Mutating a minibinder against a Rhodobacterales mobilization protein

The binder covers a surface made of two helices and the short strand between them, running out to the end of the target chain shown. The target is a mobilization protein from Rhodobacterales, possibly just one domain of it, and the binder is a 79-residue minibinder with three helices. Nothing here has been made or tested; all structures and binding effects are computed.

Target sequence: MSEEKVMVKFTSRYEVQDEHRGTDEATVYDKGLRKSFDRSSALHFLRRGVAVPARQSDAEKVADAL

Starting binder: SVTRAMLEESQKRIAVFLRVALGDAAPTVSLEDDEAAVDTVRDLLAEKGVSDEAAERMIKTFKKLLKENRALKKALAAS

Computed backbone of the complex, before any changes:
């Protein structure tokens, strides 16, 4: 039941907006990080302008949803 | 009143699409003429080695975004 993942590369520092934000336990994705996410999460980061697809194949997975 | 926010969101979607599809080449695409923009994007996708099938899907999405943007601009101009 694997979902097709989309790898993005963060182009700016992004702090996850959950209950840990602003604390020492906050999840932060640094500029330059390459990490795979489910399609919905990847689209979220892409739409916010904080990430780009890491590879052309990743771009192709999401371009029609933009 | 929502119309201006809708136009800004539409323009953001186009910018995101270009960034996703073209990476660093995105700023080279002029948006003054929709047909010329589509031709430019098609050429850049071919240069990147995007298959004809994938490029067609991307171009279809791009055309939809441009059409929606044009419609919003027209609606704002009429208000």
């Amino acid at each position: 039941m694997s979902e097709e993942k989309v790898m993005v590369k963060f182009t700016s520092r992004y702090e996850v907006q959950d209950e840990h934000r602003g604390t020492d336990e906050a999840t932060v994705y640094d500029k330059g990080l390459r990490k795979s996410f489910d399609r919905s999460s990847a689209l979220h980061f892409l739409r916010r302008g904080v990430a780009v697809p890491a590879r052309q194949s990743d771009a192709e997975k999401v371009a029609d949803a933009l | 009143s929502v119309t201006r926010a809708m136009l800004e969101e539409s323009q953001k979607r186009i910018a995101v699409f270009l960034r996703v599809a073209l990476g660093d080449a995105a700023p080279t695409v002029s948006l003054e003429d929709d047909e010329a923009a589509v031709d430019t994007v098609r050429d850049l996708l071919a240069e990147k080695g995007v298959s004809d099938e994938a490029a067609e899907r991307m171009i279809k999405t791009f055309k939809k975004l441009l059409k929606e943007n044009r419609a919003l601009k027209k609606a704002l101009a009429a208000s």

Each trial mutates the best design so far and is compared with it. Mutations always refer to binder residues.

Trial 1. Binder Val20, in the first helix, packs against target Leu46, Pro53, Ala59 and Leu66, while loop residue Val50 rests on target Gln56. What do V20F and V50M do together? Prediction: The pair is strongly deleterious, leaving no reliable binding pose. Phenylalanine may overfill the hydrophobic pocket, though methionine could share the blame.

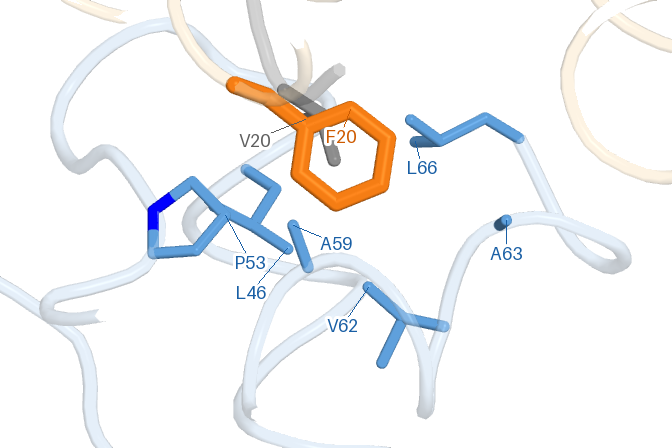
V20F near target Leu46, Pro53, Ala59 and Leu66, with the old side chain gray, the new one orange and target residues blue. These views use one predicted model apiece and draw its polar contacts as dashes; a bond that most other predictions lack is treated as absent in the text.

Trial 2. Binder Arg19, in the first helix, lies against target Val52, and binder Gly49, in a loop, makes no lasting contact. How do R19F and G49E fare? Prediction: They are deleterious, and the pose becomes uncertain. Losing arginine's flexible, polar reach or glycine's backbone freedom could each be responsible.

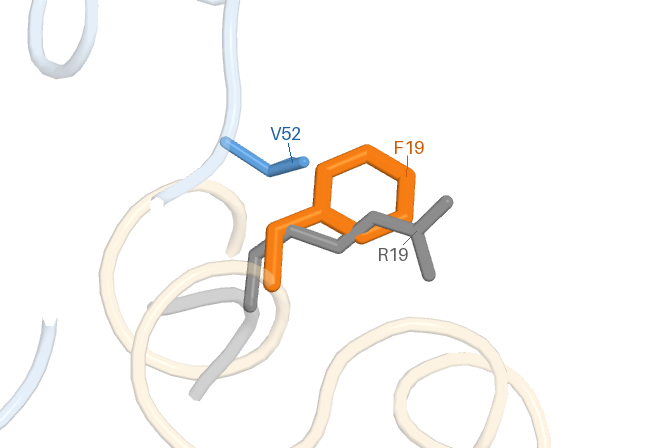
R19F beside target Val52.

Trial 3. What does V20I alone do where binder Val20 meets target Leu46, Pro53, Ala59 and Leu66? Prediction: Even this conservative mutation is deleterious, with no dependable pose. Isoleucine adds just one carbon, which suggests that the pocket has little spare room.

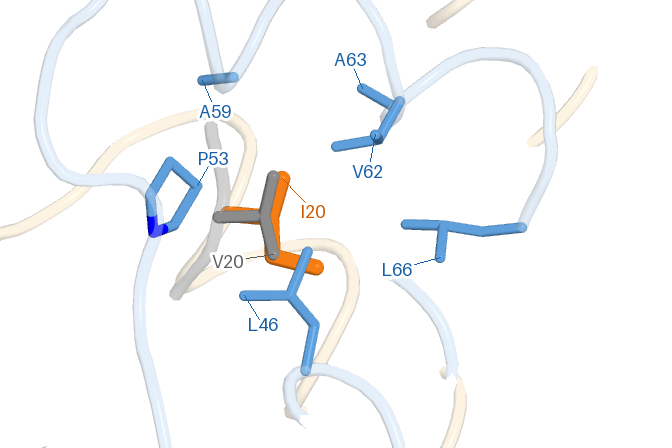
V20I among target Leu46, Pro53, Ala59 and Leu66.

Trial 4. What follows from V20L, in that same pocket, with K48N, where the binder's second helix grazes target Gln56? Prediction: The effect is strongly deleterious, and the binder cannot be placed with confidence. Leucine, like isoleucine and phenylalanine, may be too large, but K48N could also contribute.

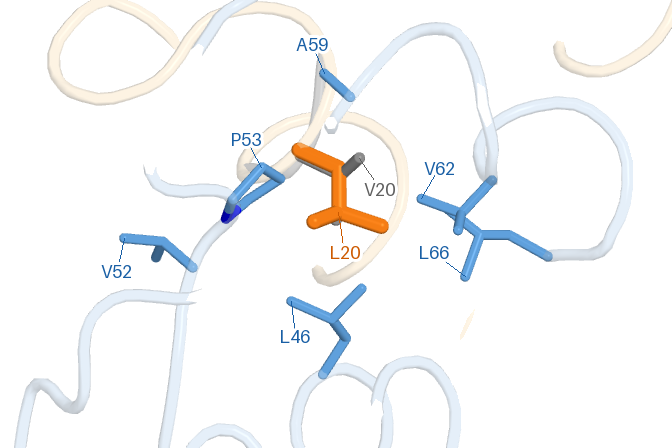
V20L laid onto the earlier design's pose, near target Leu46, Pro53, Ala59 and Leu66.

Trial 5. Binder Val16, in the first helix, packs against target Arg47 and Leu66, while loop residue Pro27 has no steady contact. What comes of V16A with P27S? Prediction: This variant is strongly deleterious and lacks a credible pose. Alanine may leave a gap at the interface, or serine may loosen a loop that proline stiffens.

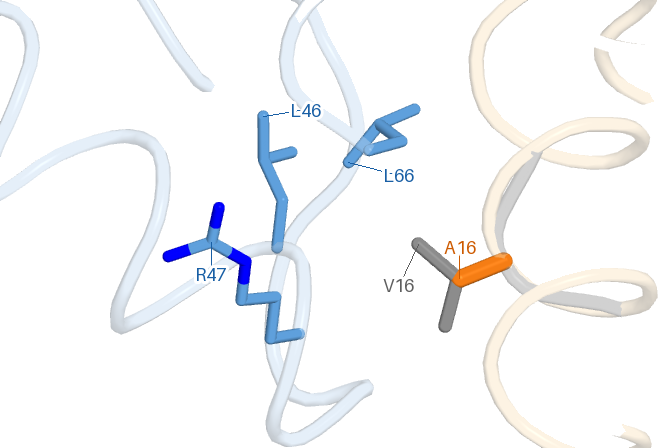
V16A laid onto the earlier design's pose, near target Leu46, Arg47 and Leu66.

Trial 6. Binder Lys12, in the first helix, brushes target Arg47 and Arg48, and binder Val50 rests on target Gln56. How do K12Q and V50E affect binding? Prediction: Together they are strongly deleterious, with the pose unresolved. A new negative charge near target Glu60 may be repelled, though neither mutation is tested alone.

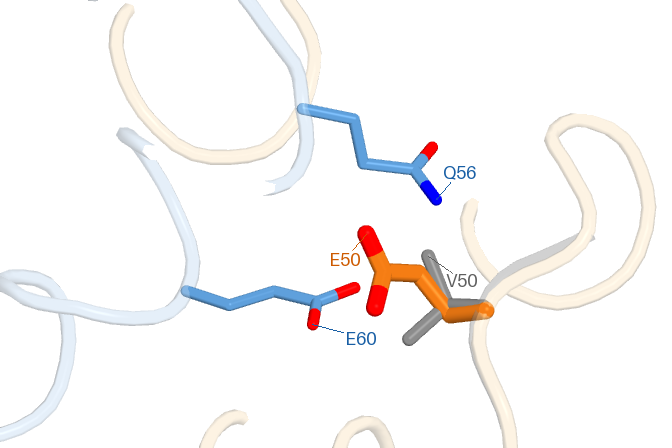
V50E laid onto the earlier design's pose, near target Gln56 and Glu60.

Trial 7. Binder Val16 contacts target Arg47 and Leu66, and Thr61, in the binder's third helix, packs against target Asp64. What happens with V16W and T61K? Prediction: The combination is strongly deleterious, and no trustworthy pose emerges. Lysine could in principle pair with the aspartate, so tryptophan's bulk is the likelier culprit, but this remains an inference.

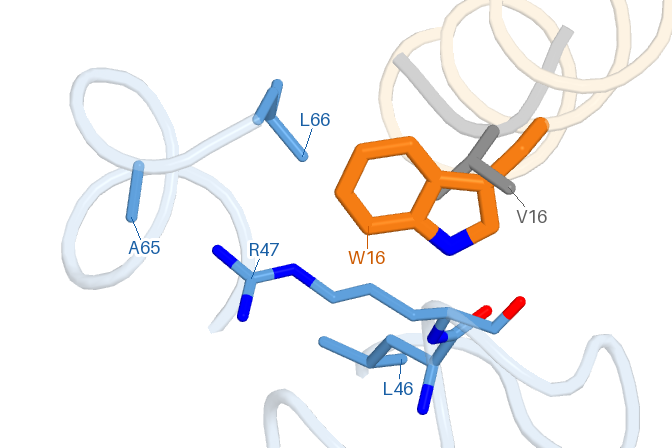
V16W near target Leu46, Arg47, Ala65 and Leu66.

Trial 8. Binder Phe17, in the first helix, lies on target Leu66, and Ala54, in the third, lies on target Glu60. What is the effect of F17L with A54G? Prediction: It is deleterious, leaving the pose in doubt. Both mutations remove nonpolar surface, and glycine also tends to destabilize helices.

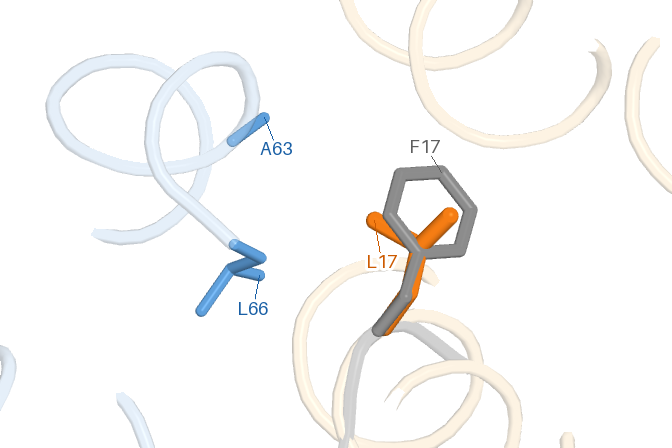
F17L beside target Ala63 and Leu66.

Trial 9. Binder Lys48 only skims target Gln56, as Leu65, in the binder's third helix, does target Leu66. What do K48Y and L65D bring? Prediction: The result is deleterious, without a well-defined pose. Tyrosine may crowd the interface edge, or aspartate may repel the acidic end of the target chain.

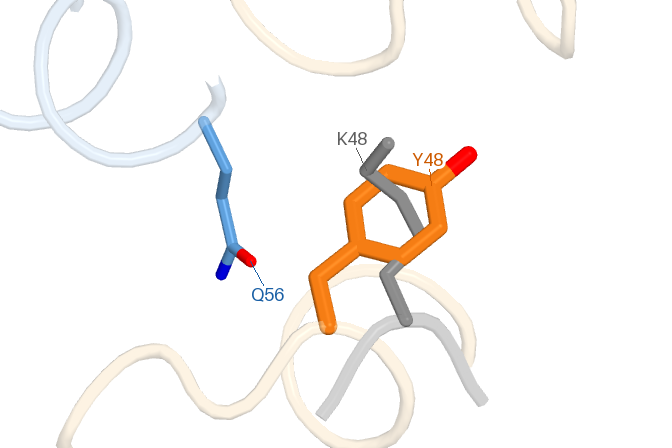
K48Y beside target Gln56.

Trial 10. How does the design respond to K12S, where binder Lys12 lightly touches target Arg47 and Arg48? Prediction: The mutation is neutral. Serine makes no steady target contact, so the lysine's glancing ones seem dispensable. Lys12 stays.

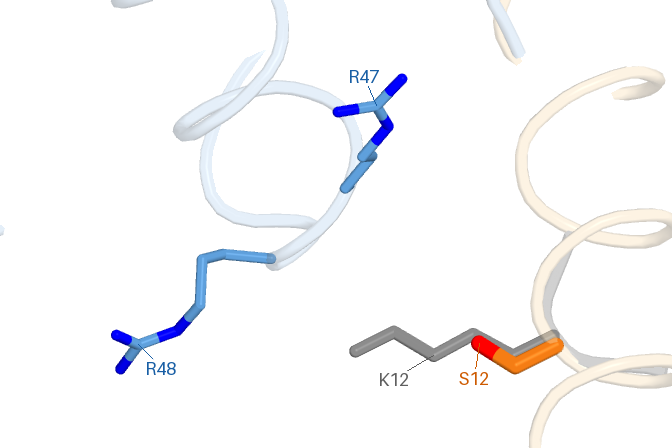
K12S near target Arg47 and Arg48.

Trial 11. What does V16T do to binder Val16's packing against target Arg47 and Leu66? Prediction: Its effect is neutral. Thr16 touches target Leu46, Arg47 and Leu66 only lightly, while binder Val50 gains contact with target Glu60 and binder Met58 loses it. Threonine shares valine's size and branched shape, which may matter more here than being fully nonpolar. The best design so far is still the starting one.

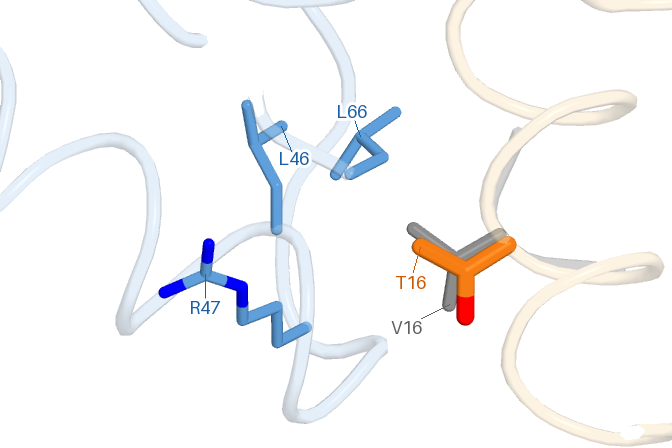
V16T near target Leu46, Arg47 and Leu66.

Trial 12. Binder Val50 packs against target Gln56, and binder Leu65 grazes target Leu66. Where do V50A and L65N lead? Prediction: The pair is beneficial, and both are carried forward. Ala50 just brushes target Gln56 and Glu60, while Asn65 hydrogen-bonds to the backbone of target Leu66. A neutral amide can donate a hydrogen bond where aspartate would offer a like charge, but the smaller residue at 50 may also help.

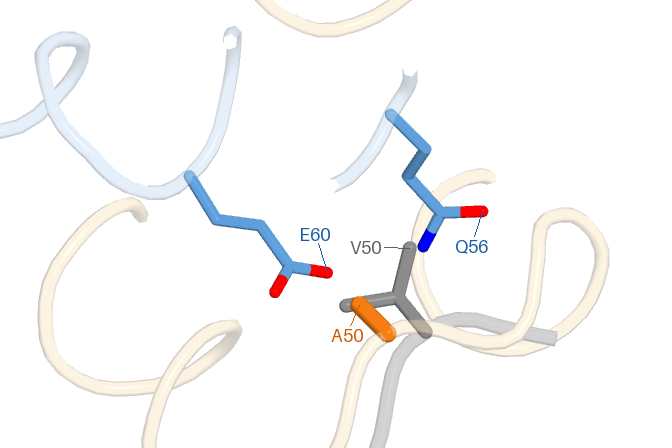
V50A near target Gln56 and Glu60.

Trial 13. Binder Val20 fills the pocket of target Leu46, Pro53, Ala59 and Leu66, and binder Ala54 meets target Glu60. What happens with V20F and A54E? Prediction: They are strongly deleterious, with no convincing pose. Phenylalanine may again crowd the pocket, and the new glutamate may repel Glu60.

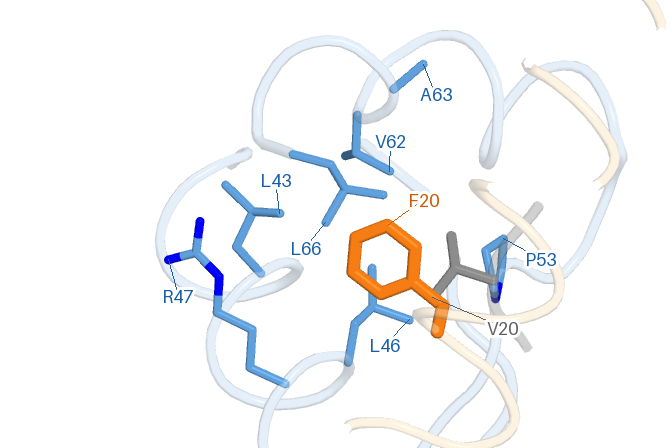
V20F near target Leu46, Pro53, Val62, Ala63 and Leu66.

Trial 14. Asp39 and Leu45, in the binder's second helix, have no steady target contact. What do D39A and L45I change? Prediction: Together they are beneficial, and both join the best design so far. Neither new residue holds a contact with the target, so the interface does not explain the gain. Alanine favors helices more than aspartate does, which might steady the binder's fold.

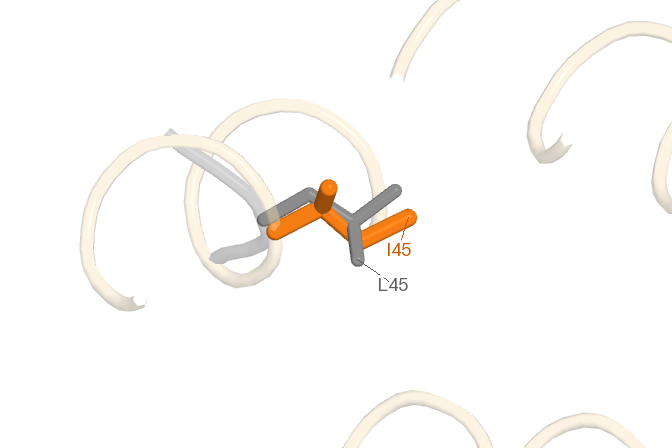
L45I, with no target residue close enough to be drawn.

Trial 15. Binder Thr61 now both packs against target Asp64 and hydrogen-bonds to its backbone. What does T61Q do? Prediction: This single mutation is beneficial and is kept. Gln61 packs against target Asp64 and Leu66 and hydrogen-bonds to the Leu66 backbone, while binder Arg57 gains a salt bridge with Asp64. The longer side chain probably lets the amide reach the chain end, leaving the aspartate available to the arginine.

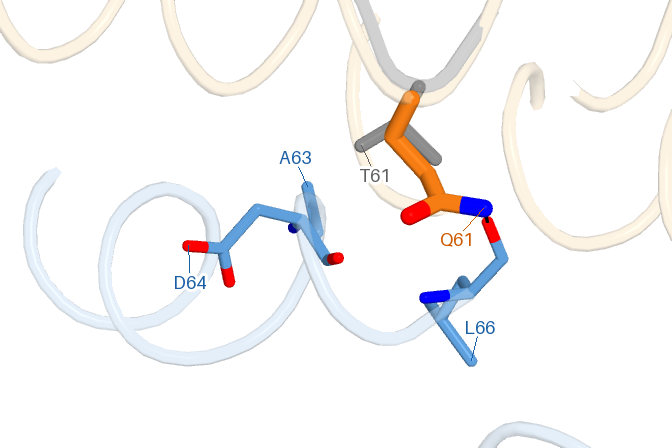
T61Q near target Ala63, Asp64 and Leu66.

Trial 16. Binder Ser30 sits in a loop with no lasting target contact. What is the effect of S30N? Prediction: It is neutral. Asparagine also stays clear of the target, as might be expected of a small polar swap away from the interface. Ser30 stays.

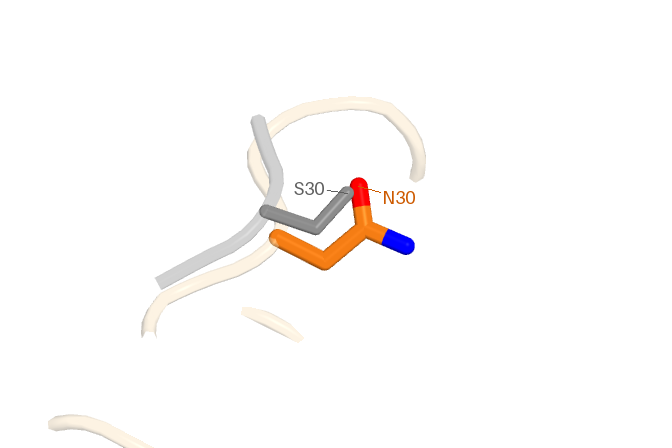
S30N, with no target residue near enough to be shown.

The best design overall comes from trial 15 and carries D39A, L45I, V50A, T61Q and L65N. It is predicted to bind far better than the starting design, with a confidently modelled interface.

Final binder: SVTRAMLEESQKRIAVFLRVALGDAAPTVSLEDDEAAVATVRDLIAEKGASDEAAERMIKQFKKNLKENRALKKALAAS

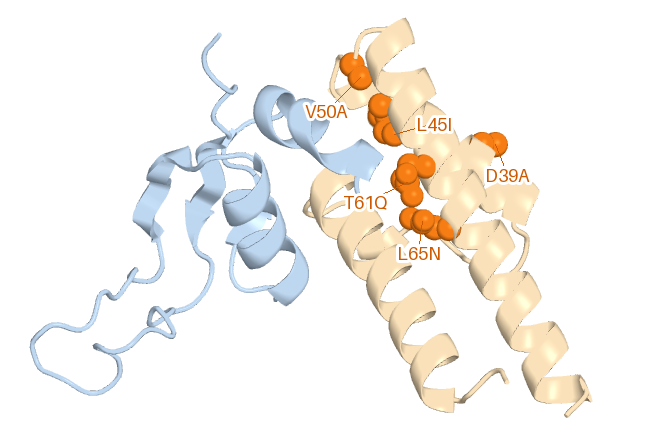
The final complex, with the target pale blue, the binder pale orange and side chains that differ from the start as orange spheres.

What does this target want from a binder? The predictions favor a closely fitted nonpolar center on the first helix. Binder Val20 suits the pocket of target Leu46, Pro53, Ala59 and Leu66, and every variant with a larger residue there fares worse. Binder position 16 accepts a compact, branched valine or threonine. Binder Phe17 and Arg13 also cover target Leu66, while binder Arg19 packs against target Val52 and hydrogen-bonds to target Thr11 and the Gly49 backbone.

On the third helix, the predictions favor neutral amides, Gln61 and Asn65, that hydrogen-bond to the target Leu66 backbone, alongside Arg57 paired with target Asp64. Binder Ala54 and Met58 supply packing against target Glu60, with Met58 also reaching Ala63, and binder Lys48 rests on target Gln56.

The clearest thing to avoid is extra bulk at binder position 20. Much larger or smaller residues at 16, reduced packing at 17 and 54, and acidic residues at 50, 54 or 65 also look unfavorable in the predictions, though that evidence comes only from paired mutations.